Interviewer: The target is the enamine deaminase RidA from Hyphomicrobiales, with this sequence: MAKRQSIYSDSFAHQNPIPAACRMGNLVMTGIITGIDHAKPPGSMEEQCELMFARIPEVMKAAGGNTGNIVKLSIGIHDVSQRSALNKLWTQMFPDPANRPVRQTTQVVMDGGKLVQCDIVAWMD

The starting minibinder is: SDDDDDDSPGGRKRLKRDLKLLARVARRLIKEDPKYKKVFKKMSLKLQVKVLRVFIKRSKSEEEVVRQYASYLKSYGDEYGIQ

Predicted structure:
């Protein structure tokens, strides 16, 4: 039976005792990743998307991989009319259309100024 | 940037109004759960007002501003959103 490995990152502050990601065998699943920086007021959709996408490689590195291991990116968005803000960052991260993970974007009612969040399913080497 | 800090008469009137609303929001939230007082203490007053202004802009009512501020305080310092 594959042993569960909890993955923490010193770059990510948490108030709750929850790892940033968990690995079992080759499978990695992450918790929710946001674009909120509490040193500032909640940002615009563009600002939150930029920070969230900057955090994705950091979480994958903490798990021992990189964005090439990502199979699926699930994105929650507060206001579906703003989903086009994702596309520039998405194609920058995954420029080869033959080598892109699945992206699923759904409306998620979020409070406290959060406009976007994501979680990752990845397959490690 | 401090470019949205406005010392004109209109800016001072807006700040006075916002500080009154912030006081009401803080009183309601601390009455509901004293833990919010500790979170407010971690925030500069400037940050508290800027956060309030985001919720004023995005909300249709004062009750929604209170609810949104409560949710922000619950997640303060949890930059990953992991609960």
């Amino acid at each position: 039976m594959a042993k569960r490995q909890s993955i923490y990152s010193d770059s990510f502050a948490h108030q709750n005792p929850i790892p940033a990601a968990c690995r079992m065998g080759n499978l990695v699943m992450t918790g929710i990743i946001t674009g909120i920086d509490h040193a500032k007021p909640p940002g615009s959709m563009e600002e939150q998307c930029e920070l969230m996408f900057a955090r994705i490689p950091e979480v994958m590195k903490a798990a021992g991989g990189n964005t090439g291991n990502i199979v699926k990116l699930s994105i929650g968005i507060h206001d579906v009319s703003q989903r086009s803000a994702l596309n520039k960052l998405w194609t920058q991260m995954f420029p080869d259309p033959a080598n892109r993970p699945v992206r699923q974007t759904t409306q998620v009612v979020m409070d406290g100024g959060k406009l976007v969040q994501c979680d990752i399913v990845a397959w490690m080497d | 940037s401090d470019d949205d800090d406005d010392d004109s008469p209109g800016g001072r009137k807006r700040l006075k109004r916002d500080l009154k609303l912030l006081a009401r929001v803080a009183r309601r939230l601390i009455k509901e759960d004293p833990k919010y007082k500790k979170v407010f203490k971690k925030m500069s007053l400037k940050l508290q007002v800027k956060v309030l202004r985001v919720f004023i802009k995005r909300s249709k009512s004062e009750e929604e501003v209170v609810r949104q501020y409560a949710s922000y305080l619950k997640s303060y310092g949890d930059e990953y959103g992991i609960q």

All structures and changes in binding here are computed predictions, not laboratory measurements. The first round makes the replacement R58Y in the binder's third helix. What happens?

Designer: It is predicted to be neutral, so the starting design remains the incumbent, the best so far. Binder Arg58 hydrogen-bonds to the backbone of target Gly43, whereas tyrosine finds no lasting partner. The pose shifts, bringing new hydrogen bonds to target Gln15, His38 and Asp111 but parting binder Val51 from target Pro42. The gains and losses may cancel.

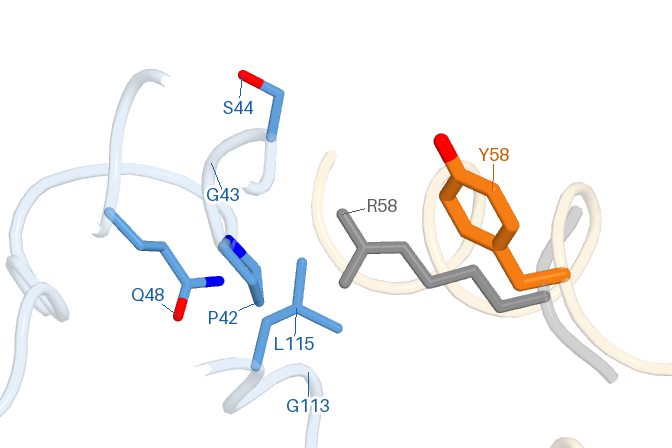
R58Y near target Gly43 and Gly113, with the old side chain gray, the new one orange and target residues blue. These views use one predicted model apiece and draw its polar contacts as dashes; a bond that most other predictions lack is treated as absent in the text.

Interviewer: What about K50G in the third helix together with E79Y in the fourth?

Designer: Predicted affinity falls sharply, and the pair is dropped. Binder Lys50 rests against target Pro41, while binder Glu79 only grazes target Ala13 and Thr34. The variant cannot be placed reliably. Glycine removes a packing side chain and tends to loosen helices, a plausible cause, though this round cannot separate the replacements.

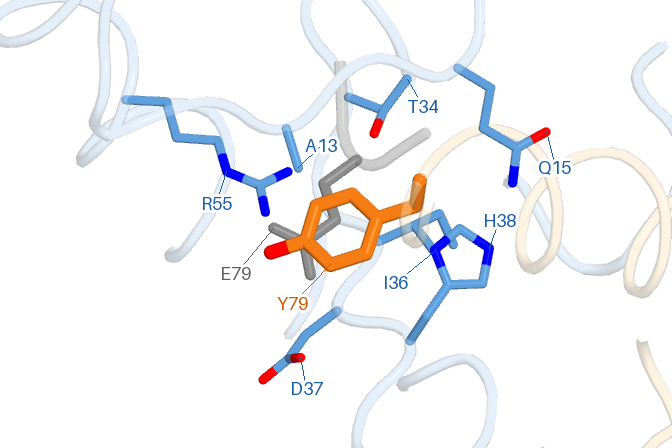
E79Y laid onto the earlier design's pose, near target Ala13, Thr34 and His38.

Interviewer: How does L47I, in the third helix, fare?

Designer: It underperforms in silico, so leucine stays. Binder Leu47 lies against target Lys40 and Pro41, but isoleucine only brushes them and neighbouring Ala39. The two side chains are equal in size, so branching closer to the backbone probably spoils the fit against this loop.

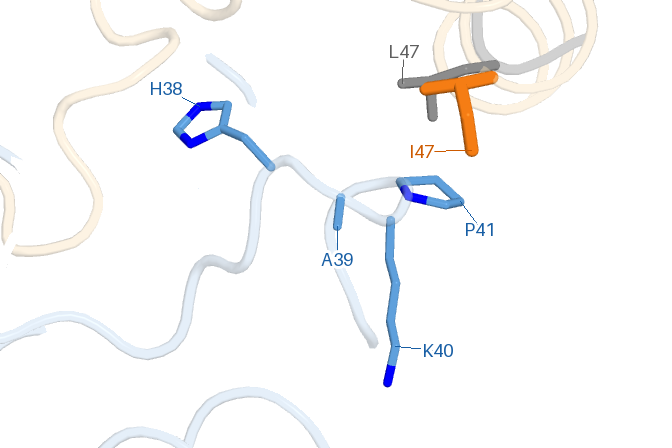
L47I beside target Ala39, Lys40 and Pro41.

Interviewer: And F55Y, further along that helix?

Designer: It is predicted to be strongly deleterious and is discarded. Binder Phe55 covers target Gly112 and Gly113, whose lack of side chains lets a ring approach the backbone closely. Tyrosine yields no trustworthy pose. Its hydroxyl may lack room or a hydrogen-bonding partner there.

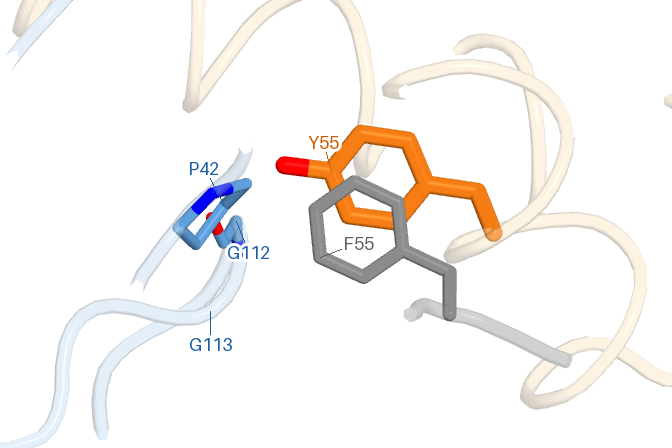
F55Y with target Pro42, Gly112 and Gly113.

Interviewer: What does V65I do in the fourth helix?

Designer: Predicted affinity rises greatly, and this becomes the incumbent. Neither valine nor isoleucine here makes a stable contact with the target, but the pose shifts. Binder Asp78 gains a backbone-to-backbone hydrogen bond with target Gln15, and binder Glu79 now leans on and hydrogen-bonds to target His38. The larger side chain may adjust the binder's internal packing. Those hydrogen bonds also appear with the neutral R58Y, so they do not guarantee a gain.

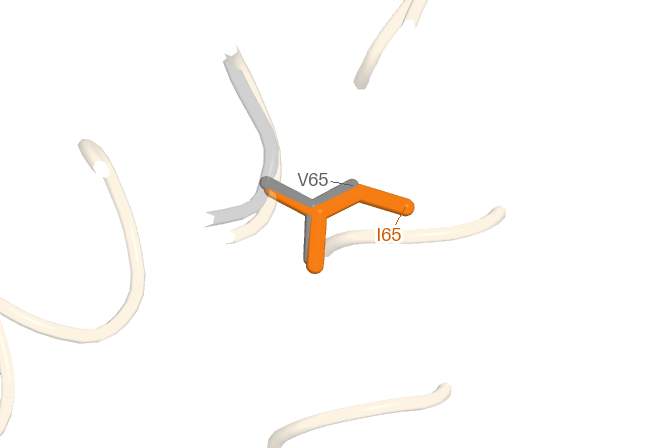
V65I, with no target residue near enough to be drawn.

Interviewer: With Ile65 carried forward, what comes of K74R and E79Y, both in the fourth helix?

Designer: Predicted affinity holds about level, and the incumbent stands. Binder position 74 has no persistent target contact with either side chain. Binder Tyr79 gives up the glutamate's hydrogen bond and sits against target Ala13 and His38, while binder Tyr72 loses its contact with that histidine. It looks like an even trade.

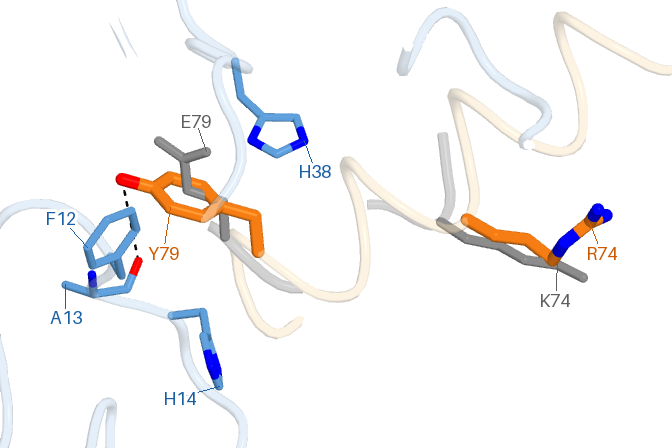
K74R and E79Y with target Phe12, Ala13, His14 and His38.

Interviewer: And E79Y by itself?

Designer: That is also predicted to be neutral and is not kept. The ring meets target His38 without the former hydrogen bond. Binder Tyr72 again leaves that histidine, and binder Val54 leaves target Pro42. This tolerance for tyrosine casts suspicion on K50G in the second round, although that design lacks Ile65.

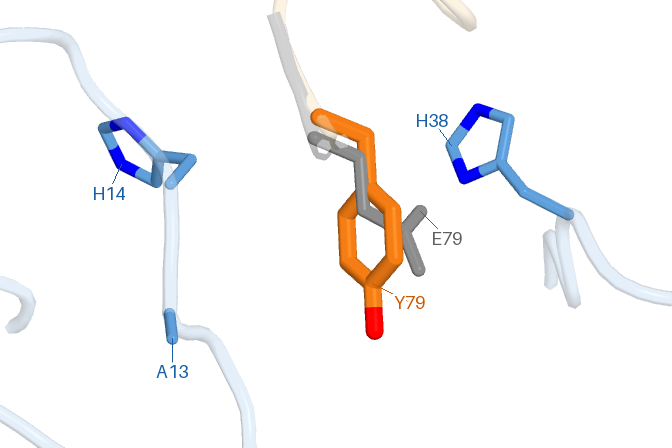
E79Y beside target Ala13, His14 and His38.

Interviewer: How does S75D, in the same helix, compare?

Designer: It roughly matches the incumbent in silico, so serine stays. Binder Ser75 hydrogen-bonds to target His38, whereas aspartate forms a salt bridge with target Lys114. Charged groups pay to shed water, so a salt bridge need not be worth more than the bond it replaces.

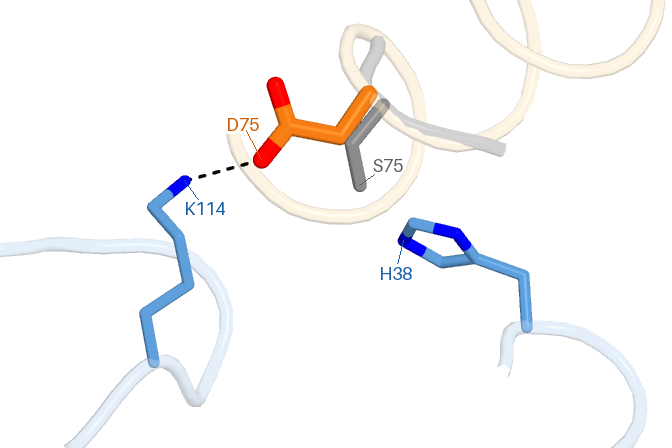
S75D with target His38 and Lys114.

Interviewer: Back in the third helix, what is the result of L47Y?

Designer: Predicted affinity falls steeply, and leucine is retained. Tyrosine keeps the contacts with target Lys40 and Pro41, adds Ala39, and hydrogen-bonds to the target backbone at His38 and Lys40. These contacts do not explain the fall, and they show that a busier interface is not necessarily a better one.

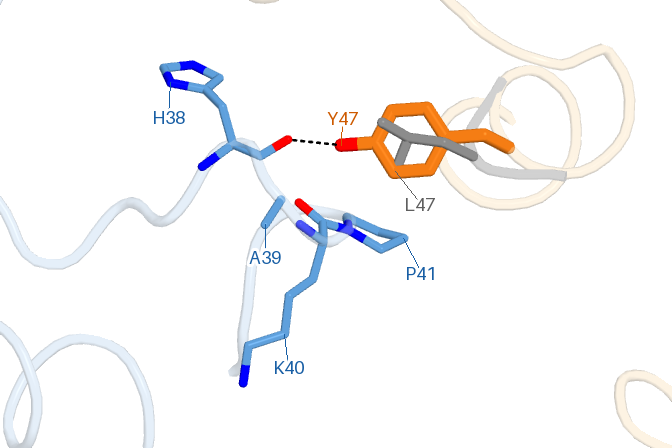
L47Y alongside target His38, Ala39, Lys40 and Pro41.

Interviewer: Suppose L47E comes with Y80F, in the fourth helix?

Designer: The pair underperforms badly in silico and is set aside. In the incumbent, binder Leu47 presses on target Lys40 and Pro41, while binder Tyr80 only skims target Gln15, His38 and Ala39. The variant has no dependable pose. A charge on a nonpolar contact is the likelier problem, given the other results at position 47, but neither replacement is tested alone.

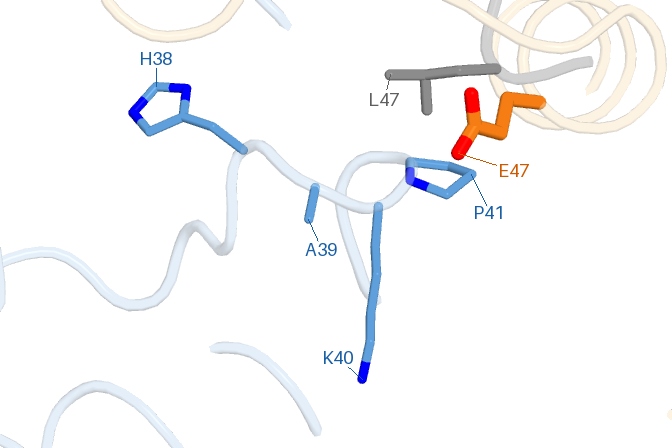
L47E near target His38, Ala39, Lys40 and Pro41.

Interviewer: What follows from R58N in the third helix plus Q68A in the fourth?

Designer: Together they are predicted to be highly deleterious, so neither is kept. In the incumbent, binder Arg58 hydrogen-bonds to the backbone of target Gly43 and Gly113. Binder Gln68 lies against target Asp111, hydrogen-bonding to it and to the backbone of Gly112. The shorter side chains probably cannot sustain this network, but the variant's placement is uncertain and the blame cannot be divided.

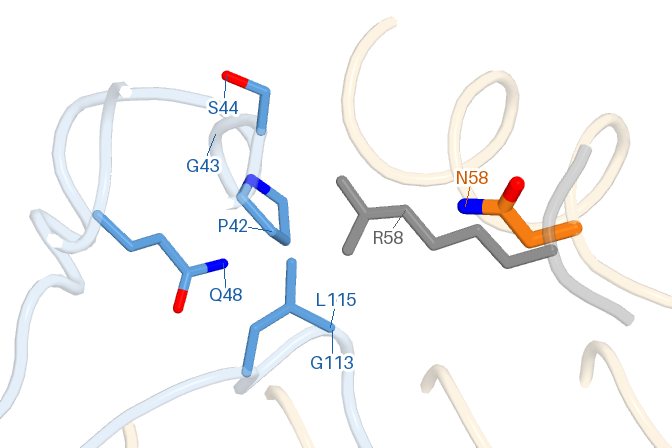
R58N with target Pro42, Gly43, Ser44 and Gly113.

Interviewer: What about D78P, in the fourth helix?

Designer: Predicted affinity falls a long way, so aspartate stays. The backbone hydrogen bond between binder Asp78 and target Gln15 gives way to a faint touch, and binder Glu79 loses its hold on target His38. Proline has no amide hydrogen and restricts the backbone, either of which could disturb this stretch.

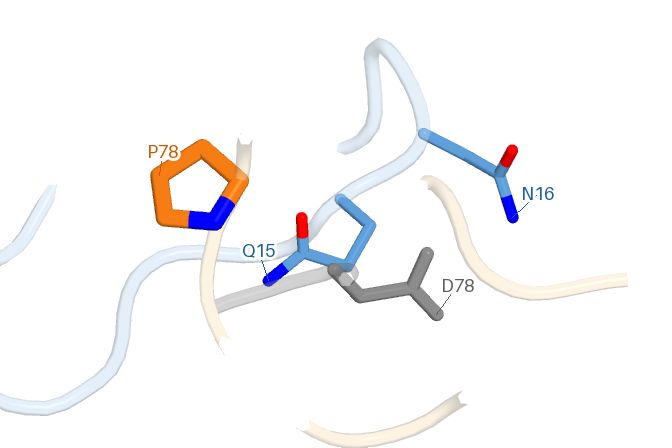
D78P beside target Gln15 and Asn16.

Interviewer: How do Q68L and S71D do together in that helix?

Designer: They underperform by a wide margin in silico and are dropped. Binder Gln68 and Ser71 both sit against target Asp111, and no convincing pose emerges once they are replaced. Leucine cannot make glutamine's side-chain hydrogen bonds, and the new aspartate would put one negative charge beside another. Either or both could be responsible.

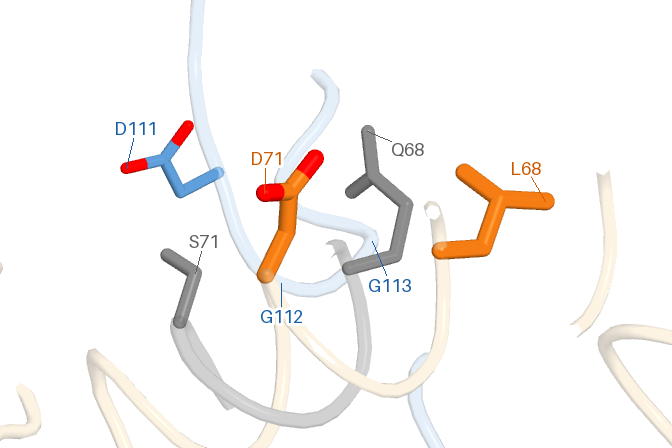
Q68L and S71D with target Asp111, Gly112 and Gly113.

Interviewer: And Y76K, also in the fourth helix?

Designer: It is predicted to be deleterious, leaving the incumbent in place. Binder Tyr76 rests on target His38. Lysine still touches that residue and adds a hydrogen bond to its backbone, but a flexible chain may be a poorer partner for histidine than a broad aromatic ring.

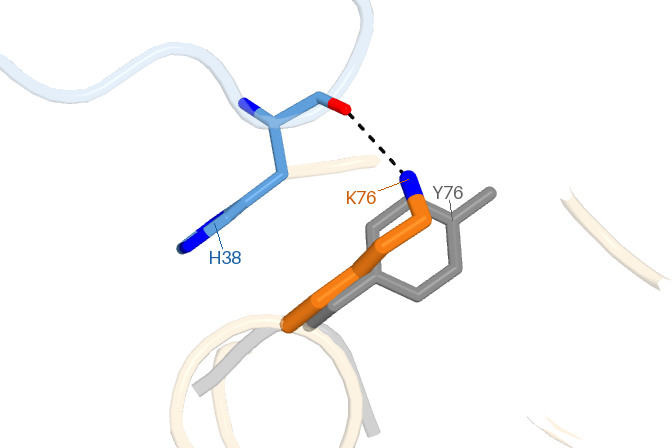
Y76K next to target His38.

Interviewer: What happens when S75D and E79Y are combined?

Designer: Predicted affinity rises, and both join Ile65 in a new incumbent. Binder Asp75 hydrogen-bonds to target His38, as serine does, instead of pairing with target Lys114. Binder Tyr79 trades the glutamate's hydrogen bond for ring contacts with target Ala13 and His38. Binder Ser71 gains a bond to the backbone of target Asp111, while binder Val54 and Tyr72 let go of target Pro42 and His38, respectively. Each replacement alone is predicted to be neutral, so the benefit belongs to the pair, perhaps because it gives the histidine both a new ring and a repositioned carboxylate.

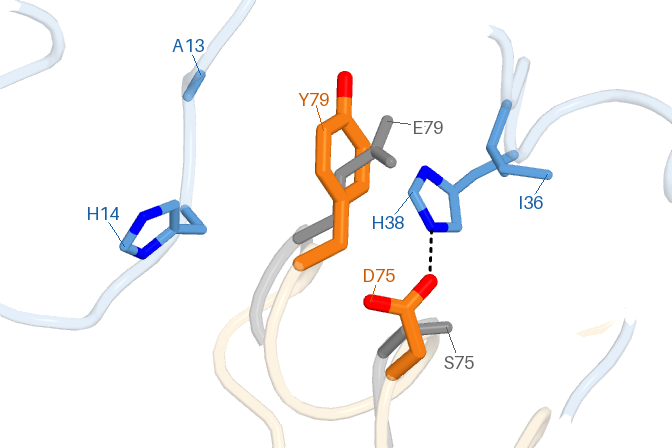
S75D and E79Y with target Ala13, His14, Ile36 and His38.

Interviewer: On that design, what does R27K do in the first helix?

Designer: Predicted affinity is essentially unchanged, so arginine stays. Neither side chain engages the target in a lasting way, and the positive charge is preserved.

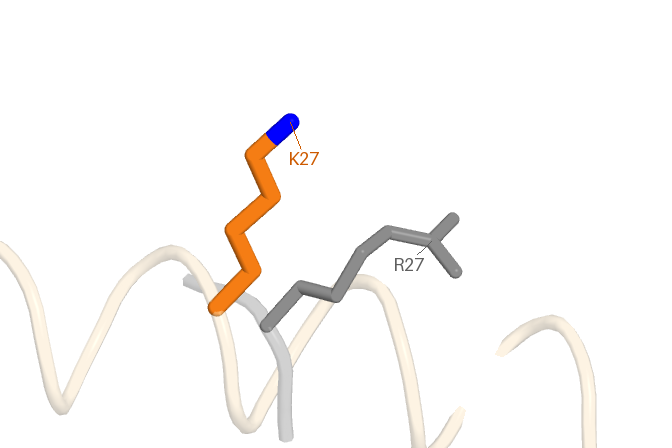
R27K, with no target residue within drawing range.

Interviewer: And R27K together with K57E, in the third helix?

Designer: They perform about as well as the incumbent in silico and are not adopted. Neither position holds a target contact before or after. Binder Tyr79 loses its contact with target Ala13, which suggests that this contact contributes little.

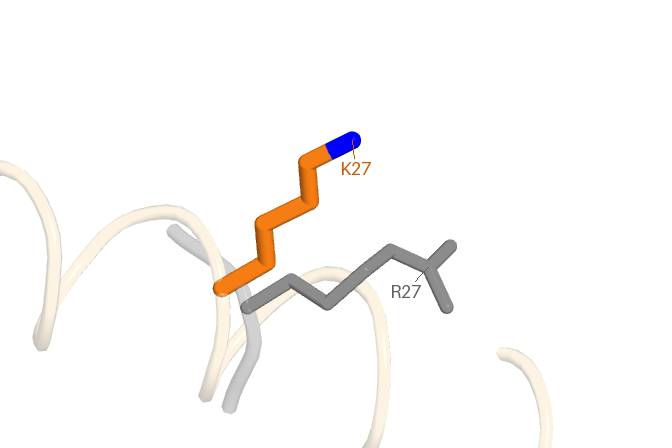
R27K in the paired variant, with no target residue close enough to show.

Interviewer: Which design is best overall?

Designer: The one carrying V65I, S75D and E79Y, which far outperforms the start in silico and has a confidently predicted interface. Its sequence is: SDDDDDDSPGGRKRLKRDLKLLARVARRLIKEDPKYKKVFKKMSLKLQVKVLRVFIKRSKSEEEIVRQYASYLKDYGDYYGIQ

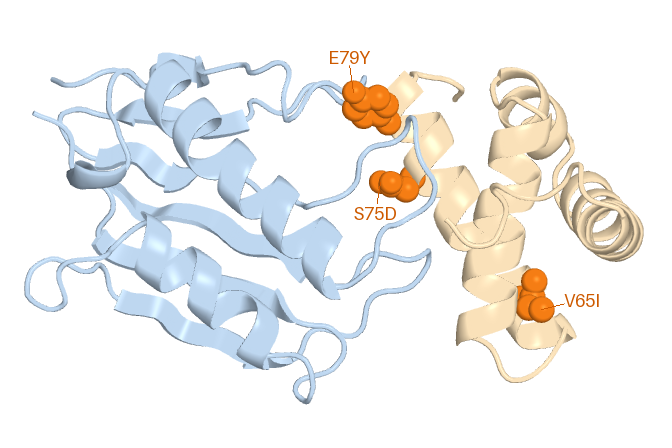
The whole final complex, with the target pale blue, the binder pale orange and side chains that differ from the start as orange spheres.

Interviewer: So what does this target want from a binder?

Designer: The predictions favor two helices fitted closely to the target's loops. On the binder's third helix, they favor Leu47 against target Lys40 and Pro41, and the plain ring of Phe55 over target Gly112 and Gly113. Binder Lys50 and Val51 also meet target Pro41. Binder Arg58 bonds to the target backbone, though tyrosine is tolerated there in the starting design.

On the fourth helix, they favor positive or uncharged polar partners for target Asp111, supplied by binder Arg67, Gln68 and Ser71, with binder Tyr72 against target Pro42 and Gly112. Around target His38, they favor a ring at binder position 76 and the combination of Asp75 and Tyr79. They also favor keeping the backbone bond from binder Asp78 to target Gln15, and isoleucine at binder position 65, which seems to act indirectly.

They disfavor isoleucine or tyrosine at 47, tyrosine at 55, lysine at 76 and proline at 78. Glutamate at 47, glycine at 50, asparagine at 58, aspartate at 71 and the loss of Gln68 also look risky, though that evidence comes only from paired replacements.